The target, an aromatic-amino-acid aminotransferase from the Pseudomonas syringae group: MLNTPHLREQWLSEVEAMRVRIIDMRTRLVEVLAQKVSGRDFSFILRQSGMFSYTGLTPQQVDELKDVHGIYMLRSGRVCMAGLNEGNIDKVCNAIASLFTH

The starting design, an 82-residue minibinder: GPPPLTEAELNRHMKFMIDYLKNPGSASAADARRVGNRLLDYARRNKPPEVVAEAERFLRRATDAPEDLADFLFSALVAIRQ

The site on the target has two parts. One is a helical stretch where the nonpolar L7, W11, L12, V15, M18 and I22 lie among charged residues such as R8, E14 and R19. The other consists of loop residues S49, G50, M51 and L74 and strand residues F52 and R78. The binder starts out facing the site mainly with helices 1 and 4.

All structures and effects here come from a structural model, so they are plausible predictions that have not been checked by experiment. Every replacement is in the binder, and each mutant is compared with the template, the best design up to that point.

## Mutant 1: L10I

Q: L10, in binder helix 1, rests against target R8. What happens with its isomer, isoleucine?

A: Predicted binding is reduced. I10 has no lasting contact with the target, and farther away binder E67 loses its salt bridge to target R78. Isoleucine branches closer to the backbone than leucine, which may spoil the fit.

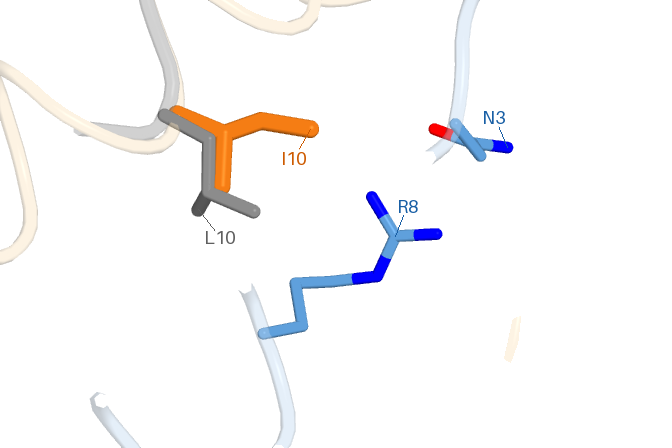
L10I near target N3 and R8, with the old binder laid onto the new pose, the old side chain gray, the new one orange and target residues blue. Each close-up shows one of several predicted models, with close polar atoms joined by dashes; the text counts only contacts that most of the models share.

## Mutant 2: N11I, F74I, V78I

Q: Binder N11 touches target L7. In helix 4, binder F74 meets target M18, R19, I22 and M51, and binder V78 meets target R19. Can isoleucine serve at all three positions?

A: The predicted effect is strongly negative, and the binder can no longer be placed reliably. Losing the broad ring of F74 is a plausible cause, though the replacements cannot be separated.

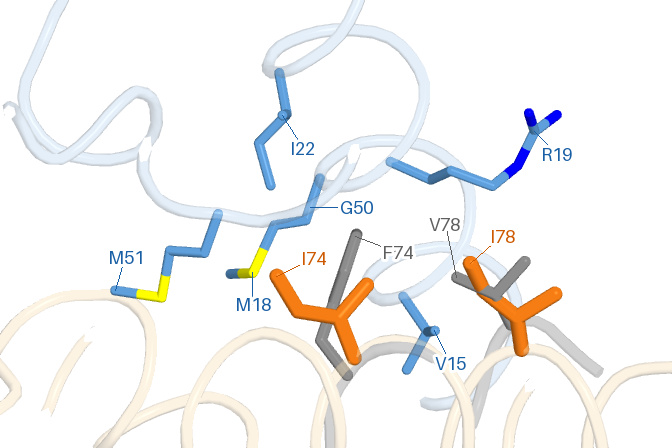
F74I and V78I with target V15, M18, R19, I22 and M51.

## Mutant 3: L5F, L10F, L21W

Q: Binder L5 sits in a loop without a stable target partner, while L10 and L21 in helix 1 touch target R8 and M51 respectively. What if all three become aromatic?

A: The modelled interface deteriorates badly, leaving no trustworthy arrangement of the two chains. One or more rings may be too bulky for the space a leucine filled.

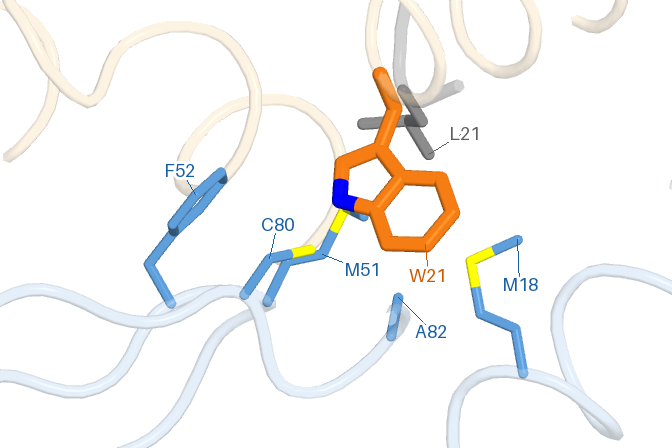
L21W laid onto the template's pose, near target M18, M51 and F52.

## Mutant 4: D31E

Q: D31, in binder helix 2, makes no persistent contact with the target. Does lengthening it by one carbon matter?

A: Predicted binding is essentially unchanged. E31 keeps the negative charge and also stays out of the interface, which probably explains the tolerance. The template keeps D31.

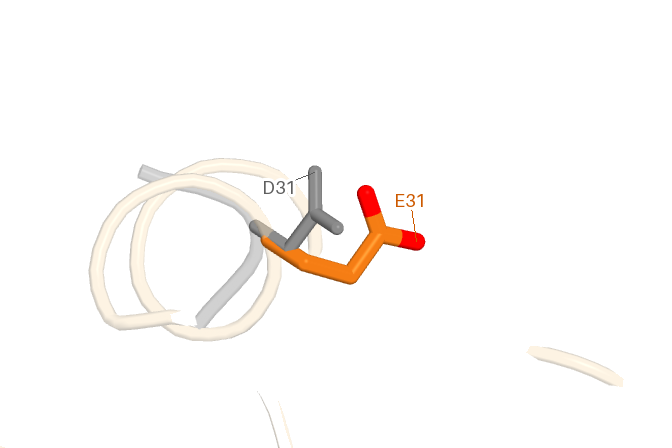
D31E, with no target residue near enough to draw.

## Mutant 5: L21F, P24F, D71I

Q: Binder L21 touches target M51, and binder loop residue P24 touches target F52. D71, in helix 4, lies against target G50, hydrogen-bonds to the backbone of M51 and F52, and forms a salt bridge with target R78. How do three bulky nonpolar residues fare here?

A: The combination is predicted to be very harmful, and no dependable binding mode emerges. Isoleucine can make none of D71's polar bonds, so it is a natural suspect, but the phenylalanines may contribute.

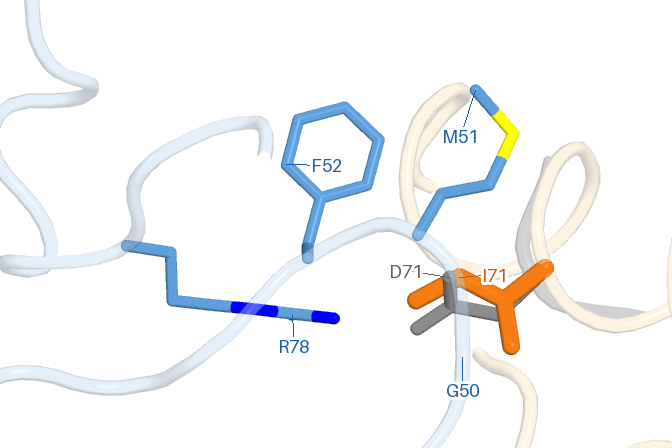
D71I laid onto the template's pose, beside target G50, M51, F52 and R78.

## Mutant 6: L21V

Q: Binder L21 leans on target M51. What does the smaller valine do there?

A: It is predicted to be harmless, with no clear gain, so L21 stays. V21 still reaches target M51, suggesting that a shorter nonpolar side chain suffices for this contact.

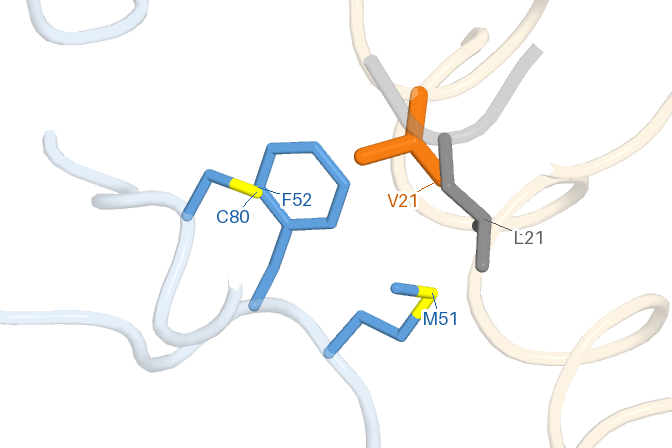
L21V near target M51 and F52, with the old binder laid onto the new pose.

## Mutant 7: L5K

Q: Binder loop residue L5 has no regular contact with the target. What if it carries a positive charge?

A: The predicted effect is negative. K5 finds no partner either, yet contacts shift elsewhere: binder L10 gains target L7, while binder E67 lets go of target R78. The contacts at position 5 itself offer no explanation.

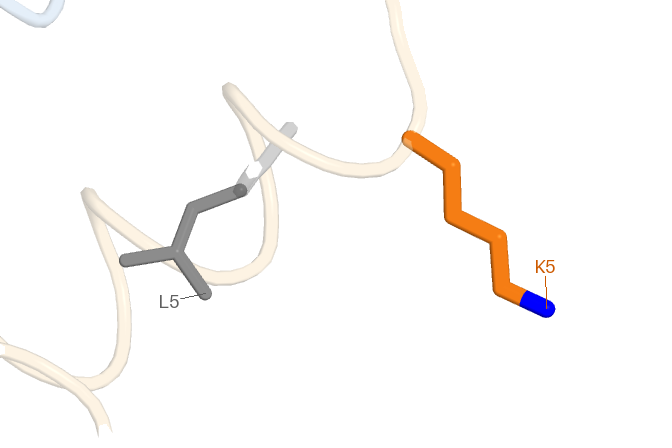
L5K, with the old binder laid onto the new pose and no target residue close enough to show.

## Mutant 8: L10F, E54L

Q: Binder L10 contacts target R8, and E54 in helix 3 hydrogen-bonds to target S49. What comes of a ring at the first position and leucine at the second?

A: Predicted binding is sharply reduced. F10 still meets target R8, but L54 cannot make the hydrogen bond, and binder E67 again parts from target R78. The missing bond to S49 may matter, although this pair does not isolate it.

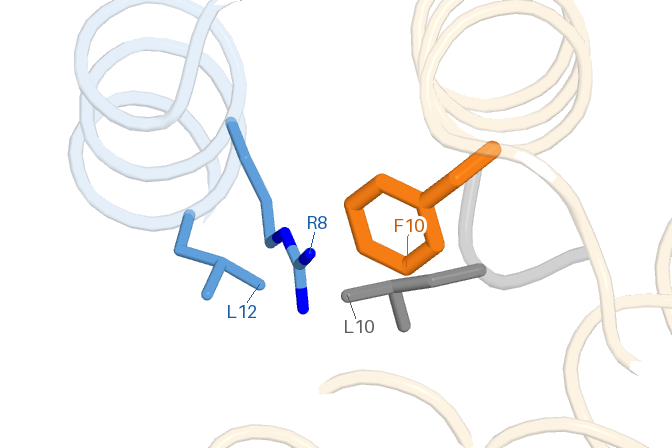
L10F beside target R8 and L12.

## Mutant 9: I18L

Q: I18, in binder helix 1, sits against target W11. Does moving its branch point make a difference?

A: The modelled interface improves, and this mutant becomes the template. L18 touches the same tryptophan and no new contact appears. Leucine may fit the ring better in this setting, or help through its greater preference for helices.

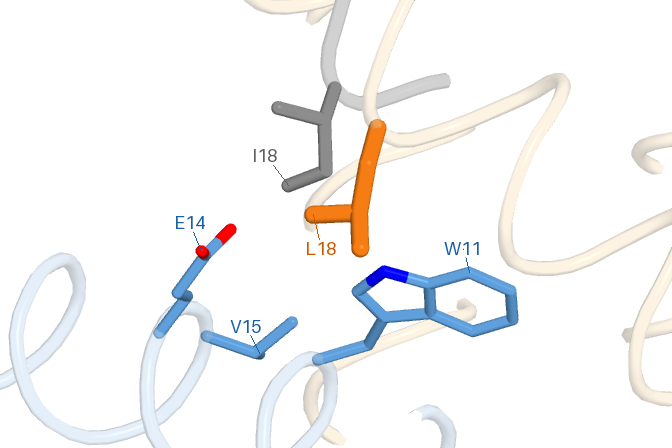
I18L with target W11, E14 and V15.

## Mutant 10: I80V

Q: I80, in binder helix 4, only grazes target L12. What does trimming one carbon do?

A: The replacement is predicted to be harmful. V80 has no lasting target contact, and a salt bridge gained between binder R81 and target E16 does not compensate. The extra carbon may support packing at the rim.

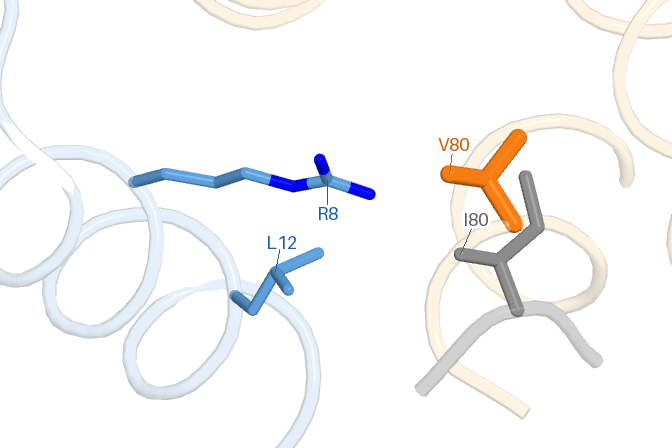
I80V near target R8 and L12.

## Mutant 11: M14D, D71Y, R81I

Q: Binder M14, in helix 1, touches target R8, W11 and L12. Binder D71 bonds to the backbone of target M51 and F52 and pairs with R78, while binder R81 touches target L12 and E16. What if all three change character?

A: Predicted binding is greatly reduced, and the binder's position becomes uncertain. D14 would bring a charge to a largely nonpolar patch, and Y71 removes the carboxylate that made those bonds. Either could be responsible, and the share of R81I is unknown.

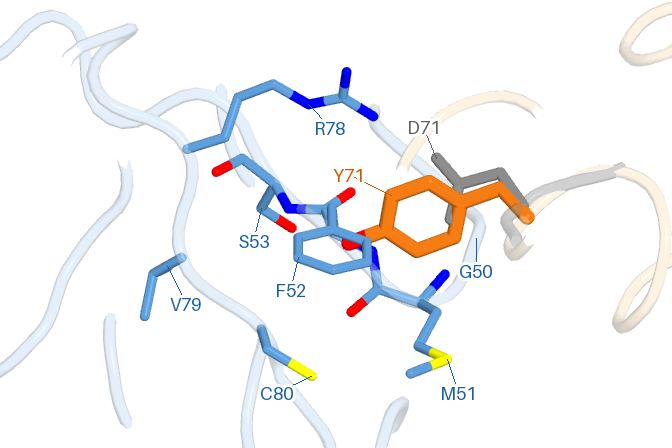
D71Y laid onto the template's pose, near target G50, M51, F52 and R78.

## Mutant 12: F58S

Q: F58, in binder helix 3, lightly brushes target S49 and G50. Can a small polar residue take its place?

A: The modelled interface deteriorates. S58 makes no consistent target contact. Since the original contact is so light, the ring may also matter for supporting the binder's own helices.

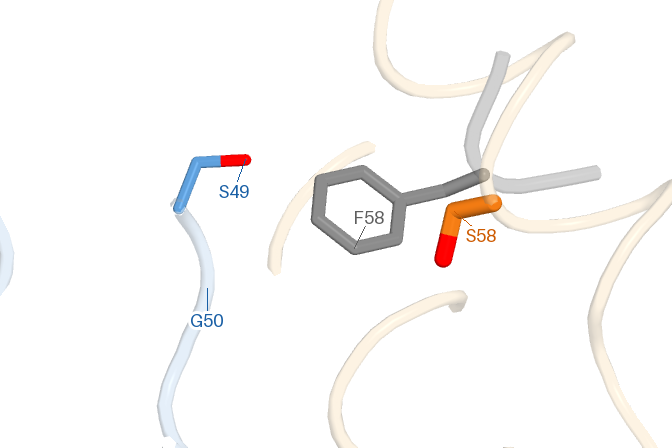
F58S beside target S49 and G50.

## Mutant 13: E67K

Q: E67, in binder helix 4, lies against target F52, L74 and R78. What follows from reversing its charge?

A: The predicted effect is severely negative, with no credible placement of the binder. Repulsion between the new lysine and target R78 is the likely reason.

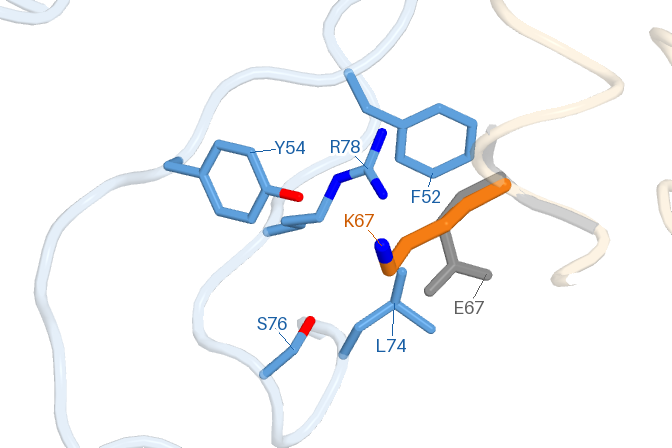
E67K laid onto the template's pose, near target F52, L74 and R78.

## Mutant 14: L18I, F74Y, R81V

Q: Binder L18 touches target W11, binder F74 spans target M18, R19, I22, G50 and M51, and binder R81 meets target L12 and E16. What happens when isoleucine returns, the ring gains a hydroxyl and arginine becomes valine?

A: Predicted binding is improved, and all three replacements enter the template. V81 meets target W11, L12 and V15, I18 reaches target W11, E14 and V15, and Y74 keeps the ring's partners except R19.

Binder L10 and I80 also settle against target W11, and binder N11 hydrogen-bonds to it, although binder K15 loses touch with it. Closer packing around this tryptophan may explain the gain, but no single replacement can be credited.

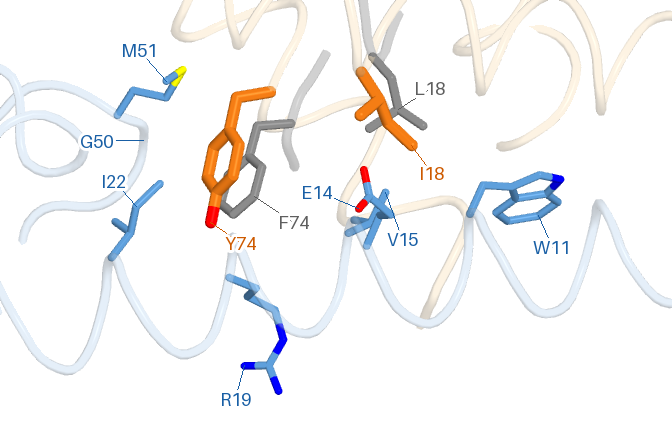
F74Y and L18I with target W11, E14, V15, I22, G50 and M51.

## Mutant 15: P24L, L59A

Q: In this template, neither binder loop residue P24 nor L59 in helix 3 holds a contact with the target. Does replacing them change anything?

A: The pair is predicted to be helpful and is carried forward. L24 now reaches target F52, as does binder A70, while A59 stays out of the interface. Added nonpolar cover for F52 plausibly outweighs the salt bridge lost between binder E67 and target R78, though L59A could also help indirectly.

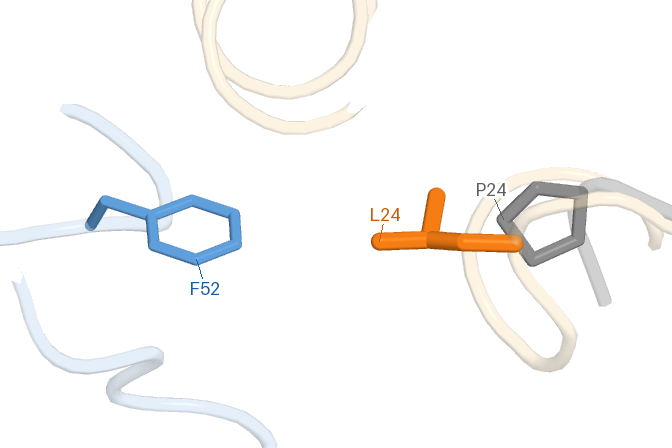
P24L beside target F52.

## Mutant 16: I18A, E67Q, V81L

Q: Binder I18 and V81 both touch target W11 and V15, and binder E67 lies against target F52, L74 and R78. What if I18 shrinks, V81 grows and E67 loses its charge?

A: The modelled interface deteriorates markedly, and the new contacts are too uncertain to read. Thinner packing at target W11, a weaker attraction to target R78 and crowding by binder L81 are all possible causes.

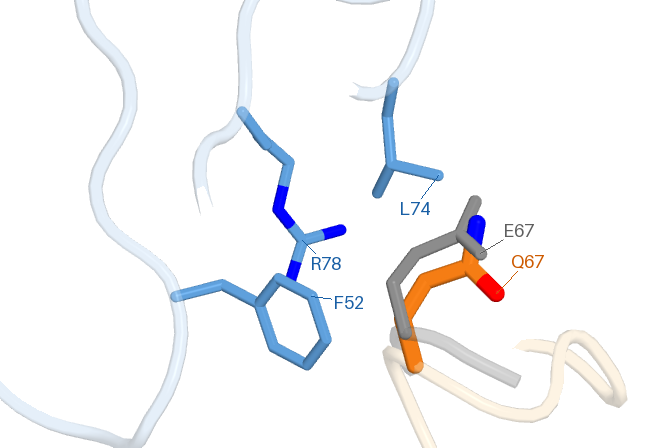
E67Q with target F52, L74 and R78.

## Mutant 17: N11Q, L21V, K22H

Q: Along helix 1, binder N11 touches target L7 and hydrogen-bonds to W11. Binder L21 meets target M18 and M51, and binder K22 touches target M18 and forms a salt bridge with E14. How do three modest replacements add up?

A: Together they are predicted to be very harmful. Q11 touches target W11 without the hydrogen bond, V21 keeps only target M51, and H22 loses both partners. Binder I18 loses its contacts too, suggesting that helix 1 shifts. L21V alone appears harmless in an earlier template, which points tentatively to the other two.

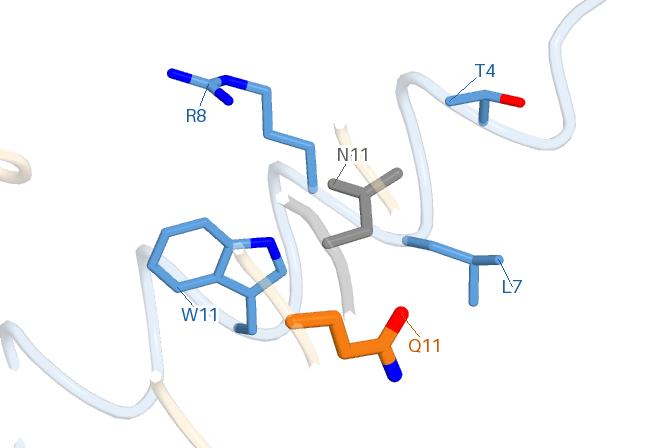
N11Q among target T4, L7, R8 and W11.

## Mutant 18: I18L, D68Y, V78W

Q: Binder I18 contacts target W11, E14 and V15. In helix 4, binder D68 forms a salt bridge with target R78, and binder V78 touches target R19. How does leucine at 18 fare alongside two new aromatics?

A: Predicted binding is much reduced. All three keep their neighbours, but Y68 cannot form the salt bridge, and binder E67 slips off target F52. Since I18L alone is favourable in an earlier template, the lost charge or the bulk of W78 seems the likelier cause.

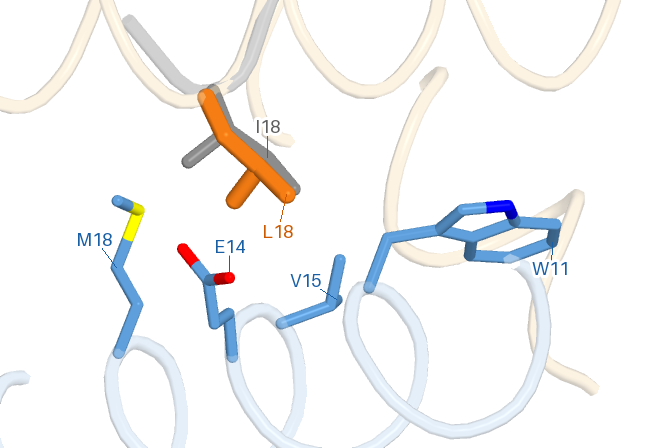
I18L with target W11, E14, V15 and M18.

## Mutant 19: Y74M, L77V

Q: Binder Y74 spans target M18, R19, I22, G50 and M51, and one turn along, binder L77 touches target V15. What do methionine and valine make of these spots?

A: The predicted effect is strongly negative. V77 still meets target V15, but M74 retains only target M18 and R19. A flexible chain probably cannot bridge the target's helix and loop as a ring does, though L77V may add to the loss.

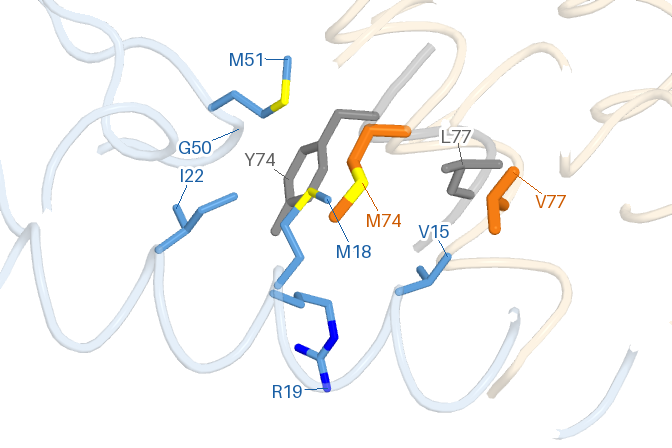
Y74M and L77V with target V15, M18, R19, I22, G50 and M51.

## What this target wants

The best design overall is mutant 15: GPPPLTEAELNRHMKFMIDYLKNLGSASAADARRVGNRLLDYARRNKPPEVVAEAERFARRATDAPEDLADFLYSALVAIVQ

It differs from the start by P24L, L59A, F74Y and R81V, with position 18 back at isoleucine. Its predicted binding is greatly improved over the starting design, and its interface is modelled with confidence.

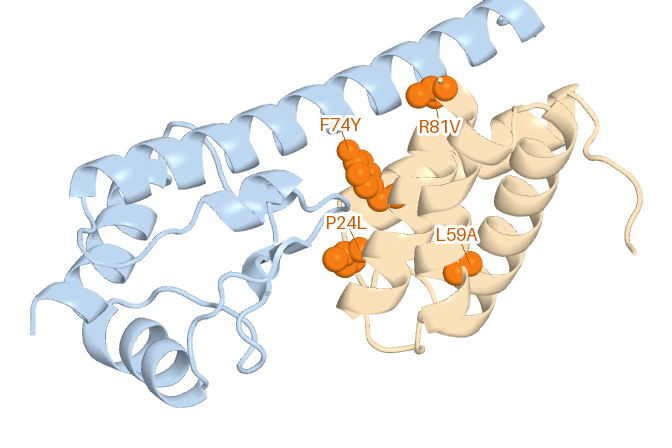
The final complex, with the target pale blue, the binder pale orange and the side chains that differ from the start as orange spheres.

Around target W11 and V15, the predictions favor close nonpolar packing from binder L10, M14, L77, I80 and V81, with isoleucine or leucine at 18. Polar contacts border this patch, from binder N11 to target W11 and from binder K22 to target E14. In the middle of the site, they favor an aromatic ring at binder position 74, tyrosine in the best design, linking target M18 and I22 to G50 and M51.

Near target R78, the favored binder residues are acidic: E67, D68 and D71, the last also bonding to the backbone of target M51 and F52. Binder L24 and A70 cover target F52, while binder E54 and F58 meet the loop at target S49.

The clearest thing to avoid, by these predictions, is a positive charge at binder position 67. Shrinking F58 or I80 is also unfavorable, as are L10I and L5K, so even positions with little contact deserve care. Removing the ring at 74 or the acids at 54, 68 and 71 looks risky too, although that evidence comes only from combined replacements.